# A nanobody against an antitoxin: position-by-position notes

## Sequences and site

The target is an antitoxin, possibly one domain of a longer protein: METYDIYFKEGTDFANKGFSLKDKAKAIRMAEDMLAERKGYVKDFVGGTISVMCKETKEEVWSKLIEEV

The binder is a nanobody, and the first template is: QVQLVESGGGLVQAGGSLRLSCAASRRDDSITRFAWFRQAPGKEREFVAKIRWYAGITTYGDSVKGRFTISRDNAEYLVYLQMDSLKPEDTAVYYCAAATYSRRSLGPEAFRYWGQGTQVTVSS

Predicted structure:
């Protein structure tokens, strides 16, 4: 069974909001909502990326640049 | 404008410990990084440690890794630098600095706000 986590990366810095969600579409929606709210970890990683990764396959299934607003 | 004030500096013997604090005049939600820098006489300002405010991720200069620890207290809006196993070469003025966005740079040019500094002197 595949599970999905939300990751933040900027340069060599990396943080994981390890929700281990089973639903890929739900994980992507959650990451999109976090990006839209621009709170917490998103603020720390402006200029980097937020992504959704499959834990088992190591595949990045969704990614967005966290742009400065 | 945010003002940063360092405290906790002083004279300590080699091998000793000291804890620095940095207080901000007010909470500013756009601040995403706090850092400590130091400057010894005749030397360039040197990066010591950085913390990402929200995620808590820390980064250290090579000369202090394993001896110094940066941390924060969200409730009190404070940043600390715990300095253990102090050496005479740690003698410097220590500065607190803050940045408002997520730049990768560790140099002083990345930081908008600066404290006036606190002296740390480590005797042999």

Every structure here is a computer model and every verdict on binding is inferred from such models; nothing has been measured.

Numbering runs sequentially along each chain and follows no antibody scheme. Residues 10–15, 40–47 and 68–69 below are always the target's; 29–33, 50–57 and 101–108 are always the nanobody's.

The site combines strand residues E10, D13, F14 and A15, helix residues Y41, K43, D44 and F45, and loop residues G40, V46 and E68. It is largely acidic, with one basic residue, K43, and a greasy patch at F45. In the template, R33 (CDR1) and R52 (CDR2) pair with the acids, Y54 and A55 cover the stretch from G40 to D44, and S102 (CDR3) reaches E10, D44, F45 and V46.

## CDR2 across D13 and the G40–F45 stretch

Trial 1 makes two replacements, R to Y at position 33 and R to N at position 52. The outcome is a large predicted loss, and the template stays. R33 forms a salt bridge with E10, and its side chain hydrogen-bonds to the backbone of D44. R52 bridges both E10 and D13 and lies against D44 and F45. The model gives no trustworthy placement for the new side chains. Asparagine offers neither arginine's charge for the acids nor a greasy surface for F45, which may contribute, but the two replacements cannot be separated.

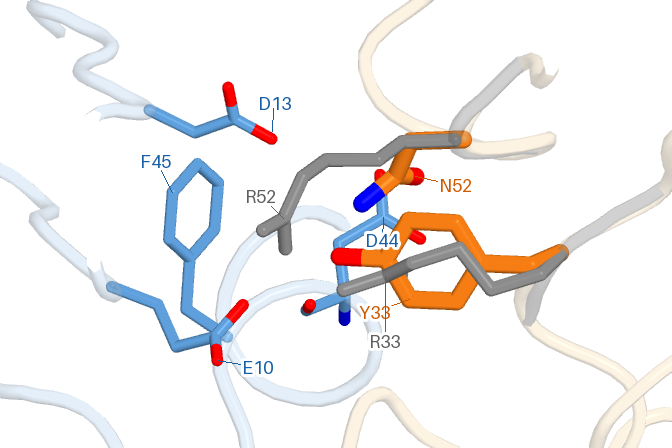
R to Y at position 33 and R to N at position 52, with the old side chains in gray, the new in orange and target residues E10, D13, D44 and F45 in blue; the variant is laid onto the earlier pose. Each close-up shows one of several predicted models, with close polar atoms joined by dashes; some don't hold up in repeat predictions, and the text doesn't count them.

Trial 2 pairs A to L at position 55 with I to M at position 57. This is a predicted loss, so neither is kept. A55 sits against Y41 and its backbone hydrogen-bonds to D44, while I57 rests on F45. The modelled pose is too uncertain to show what replaces these contacts. Leucine is much bulkier than alanine and may crowd Y41, though methionine could share the blame.

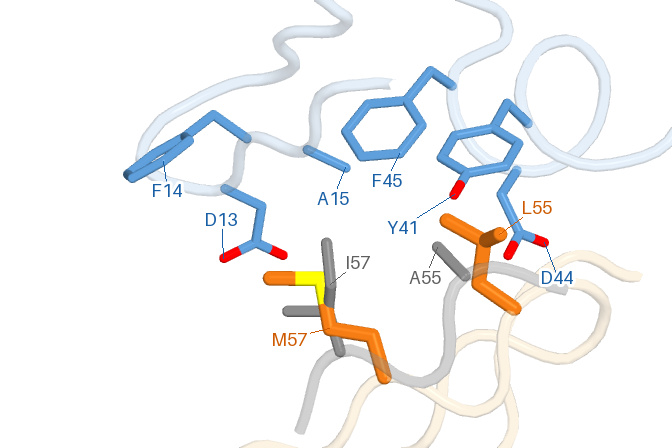
A to L at position 55 and I to M at position 57, with target residues D13, F14, A15, Y41, D44 and F45.

Trial 3 has a single replacement, I to V at position 57. It brings a predicted gain, and V57 joins the template. The side chain now rests on D13 instead of F45, and Y54 gains a hydrogen bond to K43. Valine is still greasy but slightly smaller, so it may simply fit more easily here.

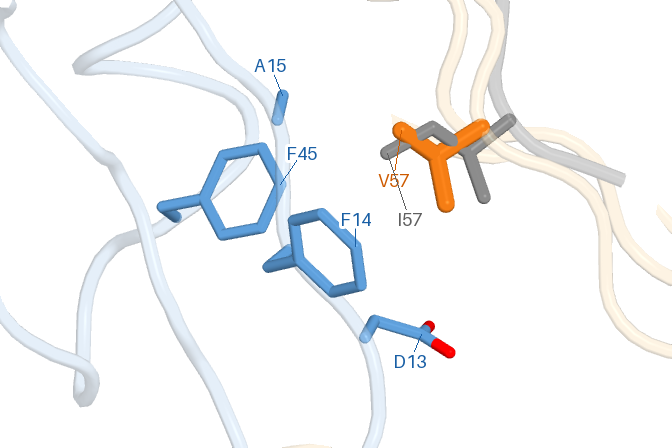
I to V at position 57, with target residues D13, F14, A15 and F45.

In trial 4 the only replacement is A to I at position 55. A large predicted loss follows, and alanine stays. Its contacts with Y41 and the D44 backbone bond have no reliable counterpart in the new model. As the sole change, isoleucine carries the result itself; its extra bulk beside Y41 is the likely problem.

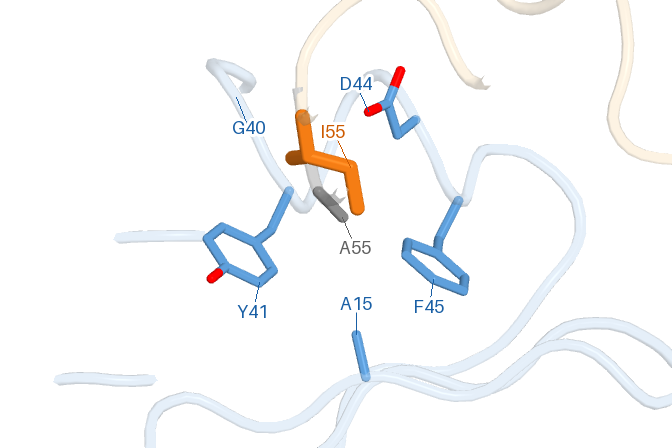
A to I at position 55, with target residues A15, G40, Y41, D44 and F45.

Trial 5 changes Y to R at position 54. The prediction is a loss, and the template is unchanged. Y54 lies over G40, K43 and D44, with a side-chain hydrogen bond to K43 and a backbone one to D44. No dependable pose emerges for R54. Arginine brings positive charge towards K43, which is also positive, so repulsion is a reasonable suspicion.

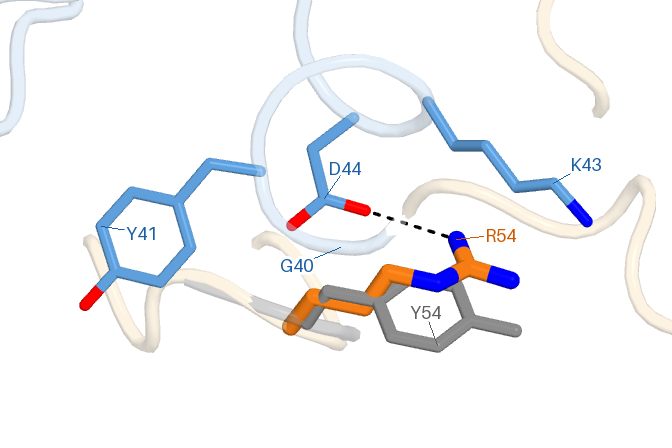
Y to R at position 54, with target residues G40, Y41, K43 and D44.

Trial 6 combines R to E at position 52 with A to V at position 55. Together they give a large predicted loss and are dropped. R52 still holds its salt bridges to E10 and D13 in the template, and A55 still touches Y41; the variant's own contacts cannot be read with confidence. Glutamate would put negative charge beside two acids, a likely source of repulsion, but valine's added bulk at 55 may hurt as well.

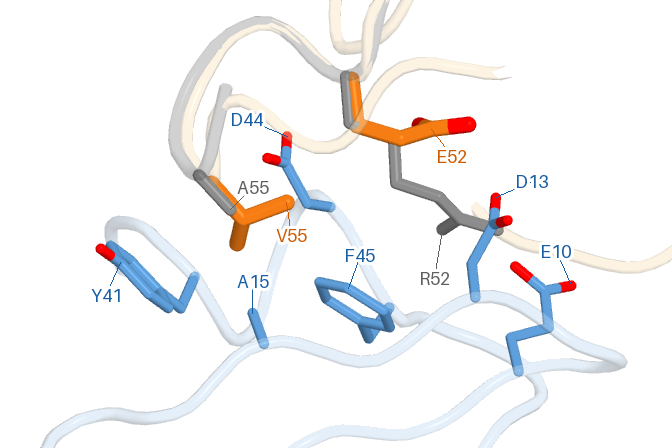
R to E at position 52 and A to V at position 55, with target residues E10, D13, A15, Y41, D44 and F45; the variant is laid onto the earlier pose.

Trial 7 replaces A with G at position 55 and Y with Q at position 101. Again the predicted loss is large, and the template stands. Y101, in CDR3, has no lasting contact with the target at this stage, whereas A55 has its two. The model leaves both new residues unresolved. Glycine lacks the small side chain that meets Y41, which may matter, although glutamine's part remains unknown.

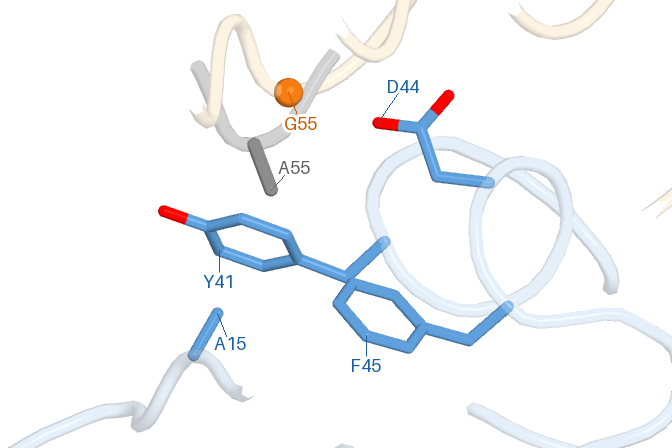
A to G at position 55, with target residues A15, Y41, D44 and F45.

## Position 52 and its neighbors

Trial 8 introduces R to L at position 52 and R to N at position 104. The pair earns a predicted gain, and both enter the template. L52 gives up the salt bridges to E10 and D13 but keeps its place against D13, D44 and F45. In CDR3, R104 has no steady contact, while N104 makes a backbone hydrogen bond to E10 and touches G11. V57 loses its contact with D13. Greasy leucine plausibly suits F45, but the trial does not say how much each replacement adds.

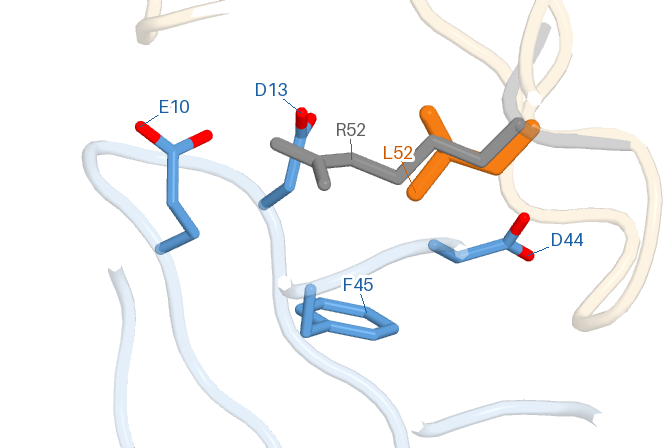
R to L at position 52, with target residues E10, D13, D44 and F45.

Trial 9 tests L to M at position 52 together with Y to W at position 54. It ends in a predicted loss, and neither is retained. M52 meets the same three residues as L52. W54 still covers G40, K43 and D44 and keeps the backbone bond to D44, but the side-chain bond to K43 is gone. D29 gains a salt bridge with K43, and T32 now reaches D44. These contacts do not explain the loss; tryptophan's larger size may be a factor.

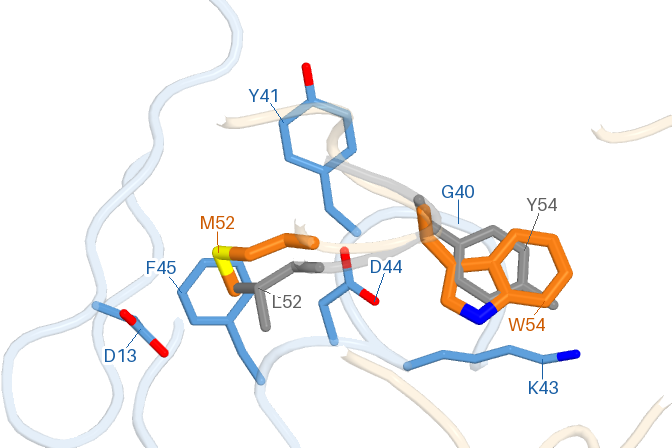
Y to W at position 54 and L to M at position 52, with target residues D13, G40, Y41, K43, D44 and F45.

Trial 10 returns to Y to R at position 54, now beside L52 and N104. It is a predicted loss here too, and tyrosine remains. This time the pose is readable: R54 covers the same residues, keeps the backbone bond to D44 and adds a salt bridge with D44. It also sits close to K43, where tyrosine had a hydrogen bond. Repulsion between the two positive charges may outweigh the new bridge.

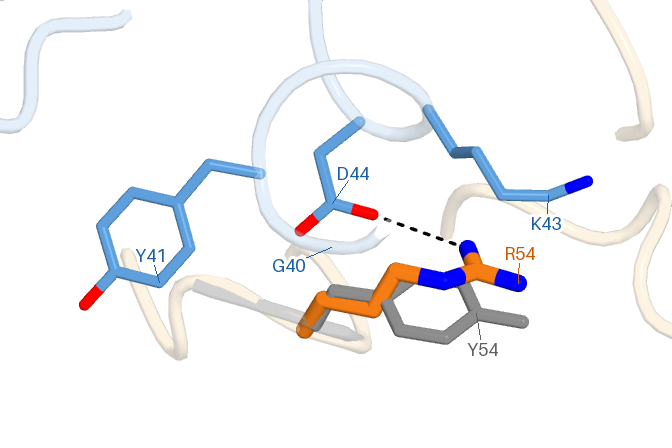
Y to R at position 54 in the template carrying L52 and N104, with target residues G40, Y41, K43 and D44.

Trial 11 joins L to G at position 52 with S to I at position 102. A large predicted loss results, and the template is kept. G52 only grazes D44, abandoning D13 and F45. I102 settles against V46, where S102 had just light contact with E10 and V46. W53 gains a backbone bond to D44, V57 regains D13, and N104 adds a hydrogen bond to E10 but leaves G11. Glycine has no side chain to cover F45, a probable cost, though isoleucine's effect is not isolated.

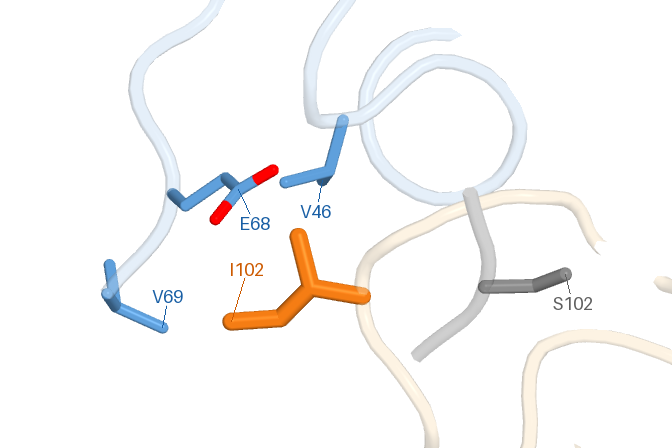
S to I at position 102, with target residues V46, E68 and V69.

Trial 12 pairs S to Y at position 30 with Y to R at position 54. The predicted loss is large, and both are discarded. Y30 finds no steady partner, where S30 lightly touches K43. R54 again crowds K43 with like charge, this time without a salt bridge to D44, and D29 loses its backbone bond to K43. Repulsion at K43 remains a plausible reason; since R54 alone costs less, Y30 may add to the damage.

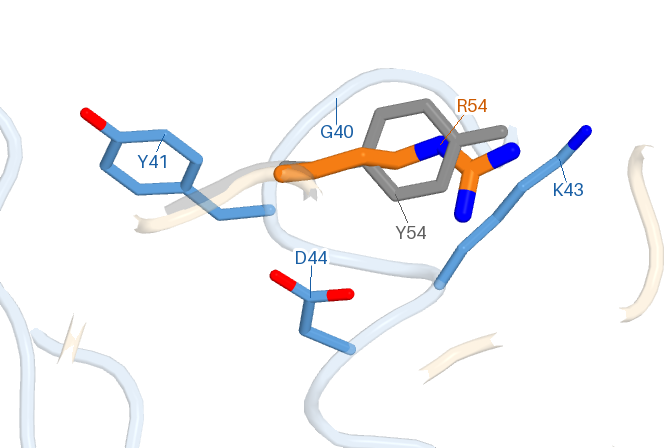
Y to R at position 54 in the variant that also carries Y30, with target residues G40, Y41, K43 and D44.

## Position 50, CDR1 and the CDR3 loop

Trial 13 makes K to S at position 50 and Y to L at position 101. It produces a large predicted loss and leaves the template alone. K50 forms a salt bridge with D13; Y101 has no steady contact. Neither new residue is placed reliably. Uncharged serine cannot form that salt bridge, a likely part of the cost, but leucine at 101 is not ruled out.

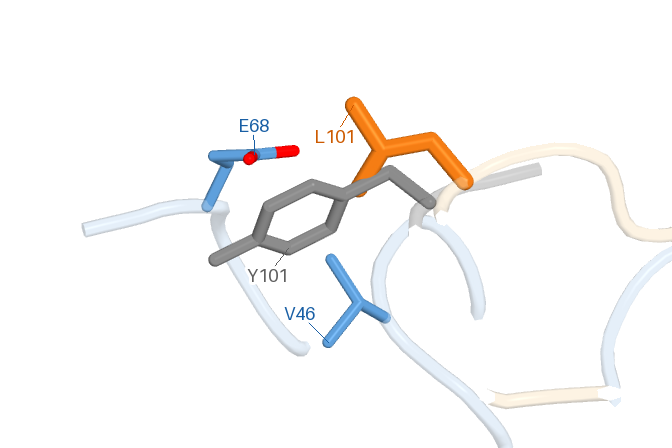
Y to L at position 101, with target residues V46 and E68.

Trial 14 replaces R with K at position 33 and R with I at position 103. The pair shows a predicted loss and is not carried forward. R33's side chain hydrogen-bonds to the backbone of D44, whereas K33 merely brushes D13 and D44. R103 lightly touches E10 and E68; I103 reaches only E10. Isoleucine also removes a positive charge near those acids, which may matter alongside the lost bond.

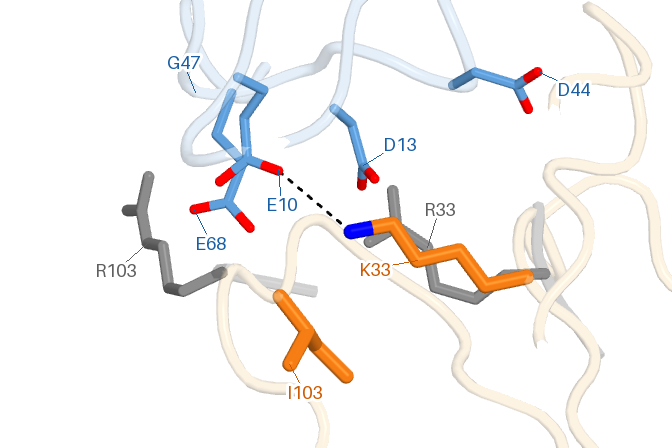
R to K at position 33 and R to I at position 103, with target residues E10, D13, D44, G47 and E68.

Trial 15 brings T to K at position 32 and L to V at position 52. Despite new contacts, it is a predicted loss, and the template holds. K32 forms a salt bridge with E10, touches D44 and hydrogen-bonds to the backbone of V46, but no longer rests on K43 as T32 does. V52 keeps all of L52's partners. D29 trades its backbone bond to K43 for a salt bridge, R33 reaches D13, and Y54 loses its bond to K43. The contacts leave the loss largely unexplained; valine's smaller greasy surface may play a part.

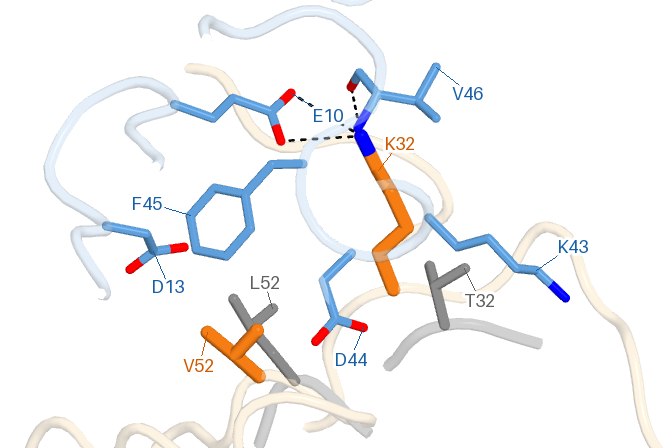
L to V at position 52 and T to K at position 32, with target residues E10, D13, K43, D44, F45 and V46.

Trial 16 sets Y to G at position 101 and R to S at position 103. A predicted loss rules the pair out. Position 101 has no steady contact before or after. S103 still grazes E10 but not E68, and N104 loses G11. The missing positive charge near the acids may count, yet glycine's effect cannot be told apart.

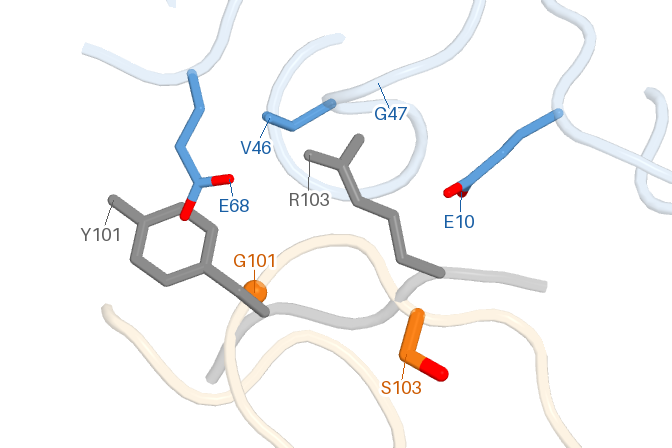
R to S at position 103 and Y to G at position 101, with target residues E10, V46, G47 and E68.

Trial 17 has one replacement, T to S at position 32. The prediction barely moves, and threonine stays. S32 only skims K43 and D44, and Y54 loses its hydrogen bond to K43. Serine is small and polar like threonine, which probably explains the tolerance.

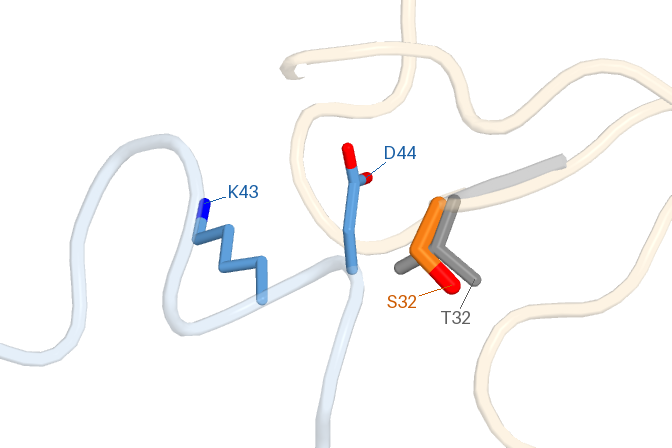
T to S at position 32, with target residues K43 and D44.

Trial 18 combines K to R at position 50 with S to T at position 105. This gives a predicted gain, and both join the template. R50 preserves the salt bridge with D13, and V57 again rests on D13, while N104 gives up G11. Residue 105 has no steady contact either way. Arginine keeps the positive charge that suits D13, but the contacts do not show which replacement brings the gain.

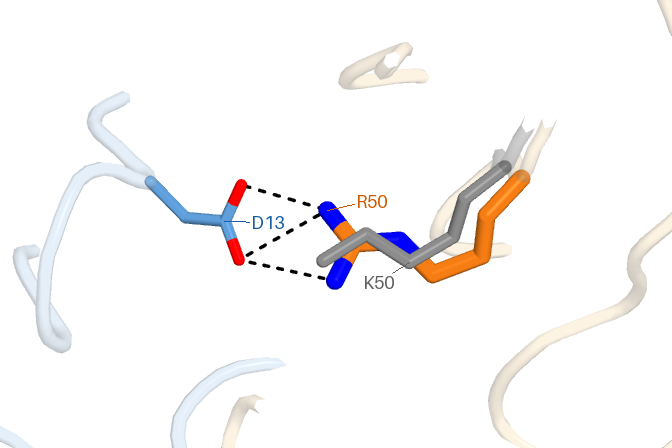
K to R at position 50, with target residue D13.

Trial 19 tries R to S at position 103 with P to V at position 108. It is a predicted loss, so the template keeps both original residues. Neither position has a steady contact before or after; the only recorded change is that V57 leaves D13. That says little about the cause, though losing arginine's charge near an acidic surface may contribute.

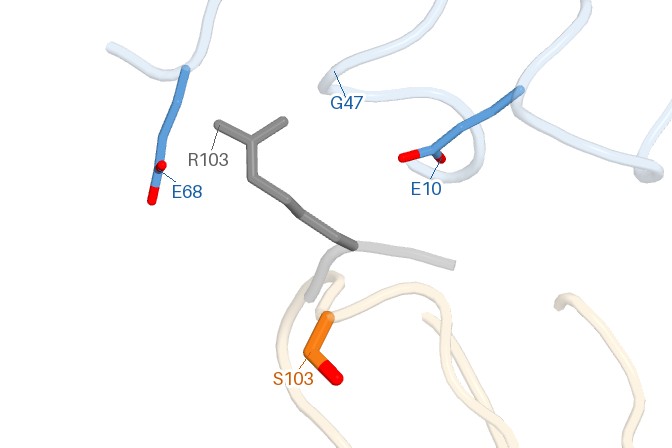
R to S at position 103, with target residues E10, G47 and E68.

## The final complex

The best design is the template from trial 18, with R50, L52, V57, N104 and T105. It shows a large predicted gain over the start, in a modelled interface of moderate confidence: QVQLVESGGGLVQAGGSLRLSCAASRRDDSITRFAWFRQAPGKEREFVARILWYAGVTTYGDSVKGRFTISRDNAEYLVYLQMDSLKPEDTAVYYCAAATYSRNTLGPEAFRYWGQGTQVTVSS

Here Y101 rests on V46 and E68 and hydrogen-bonds to E68, while N104 touches E10 and hydrogen-bonds to D13.

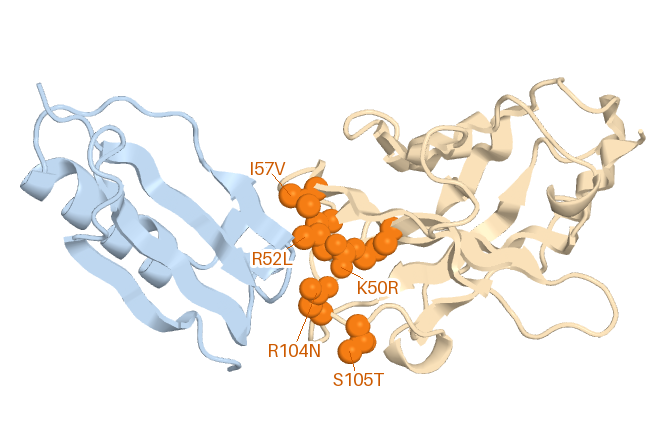
The whole final complex, with the target in pale blue, the binder in pale orange and the side chains that differ from the start as orange spheres.

## What this target wants from a binder

The predictions favor a CDR2 that does most of the work. Position 50 wants a positive charge for D13: lysine and arginine both make the salt bridge, and serine appears only in a losing pair. Position 52 suits a greasy side chain against F45, with leucine the best seen. Methionine and valine keep its contacts but come in losing pairs, and asparagine, glutamate and glycine all come in pairs with large losses.

Position 54 favors tyrosine over G40, K43 and D44. Arginine loses there even alone, so positive charge near K43 is best avoided; tryptophan is doubtful. Position 55 wants alanine exactly: isoleucine alone is costly, and leucine, valine and glycine all sit in losing pairs. At position 57, valine is preferred to isoleucine.

In CDR1, arginine at 33 is worth keeping for its bond to D44's backbone, while position 32 accepts threonine or serine. In CDR3, the safer course is to keep Y101 and R103, since every replacement tried there falls in a losing pair. Asparagine at 104 looks useful near E10 and D13, but its own share of the gain is untested.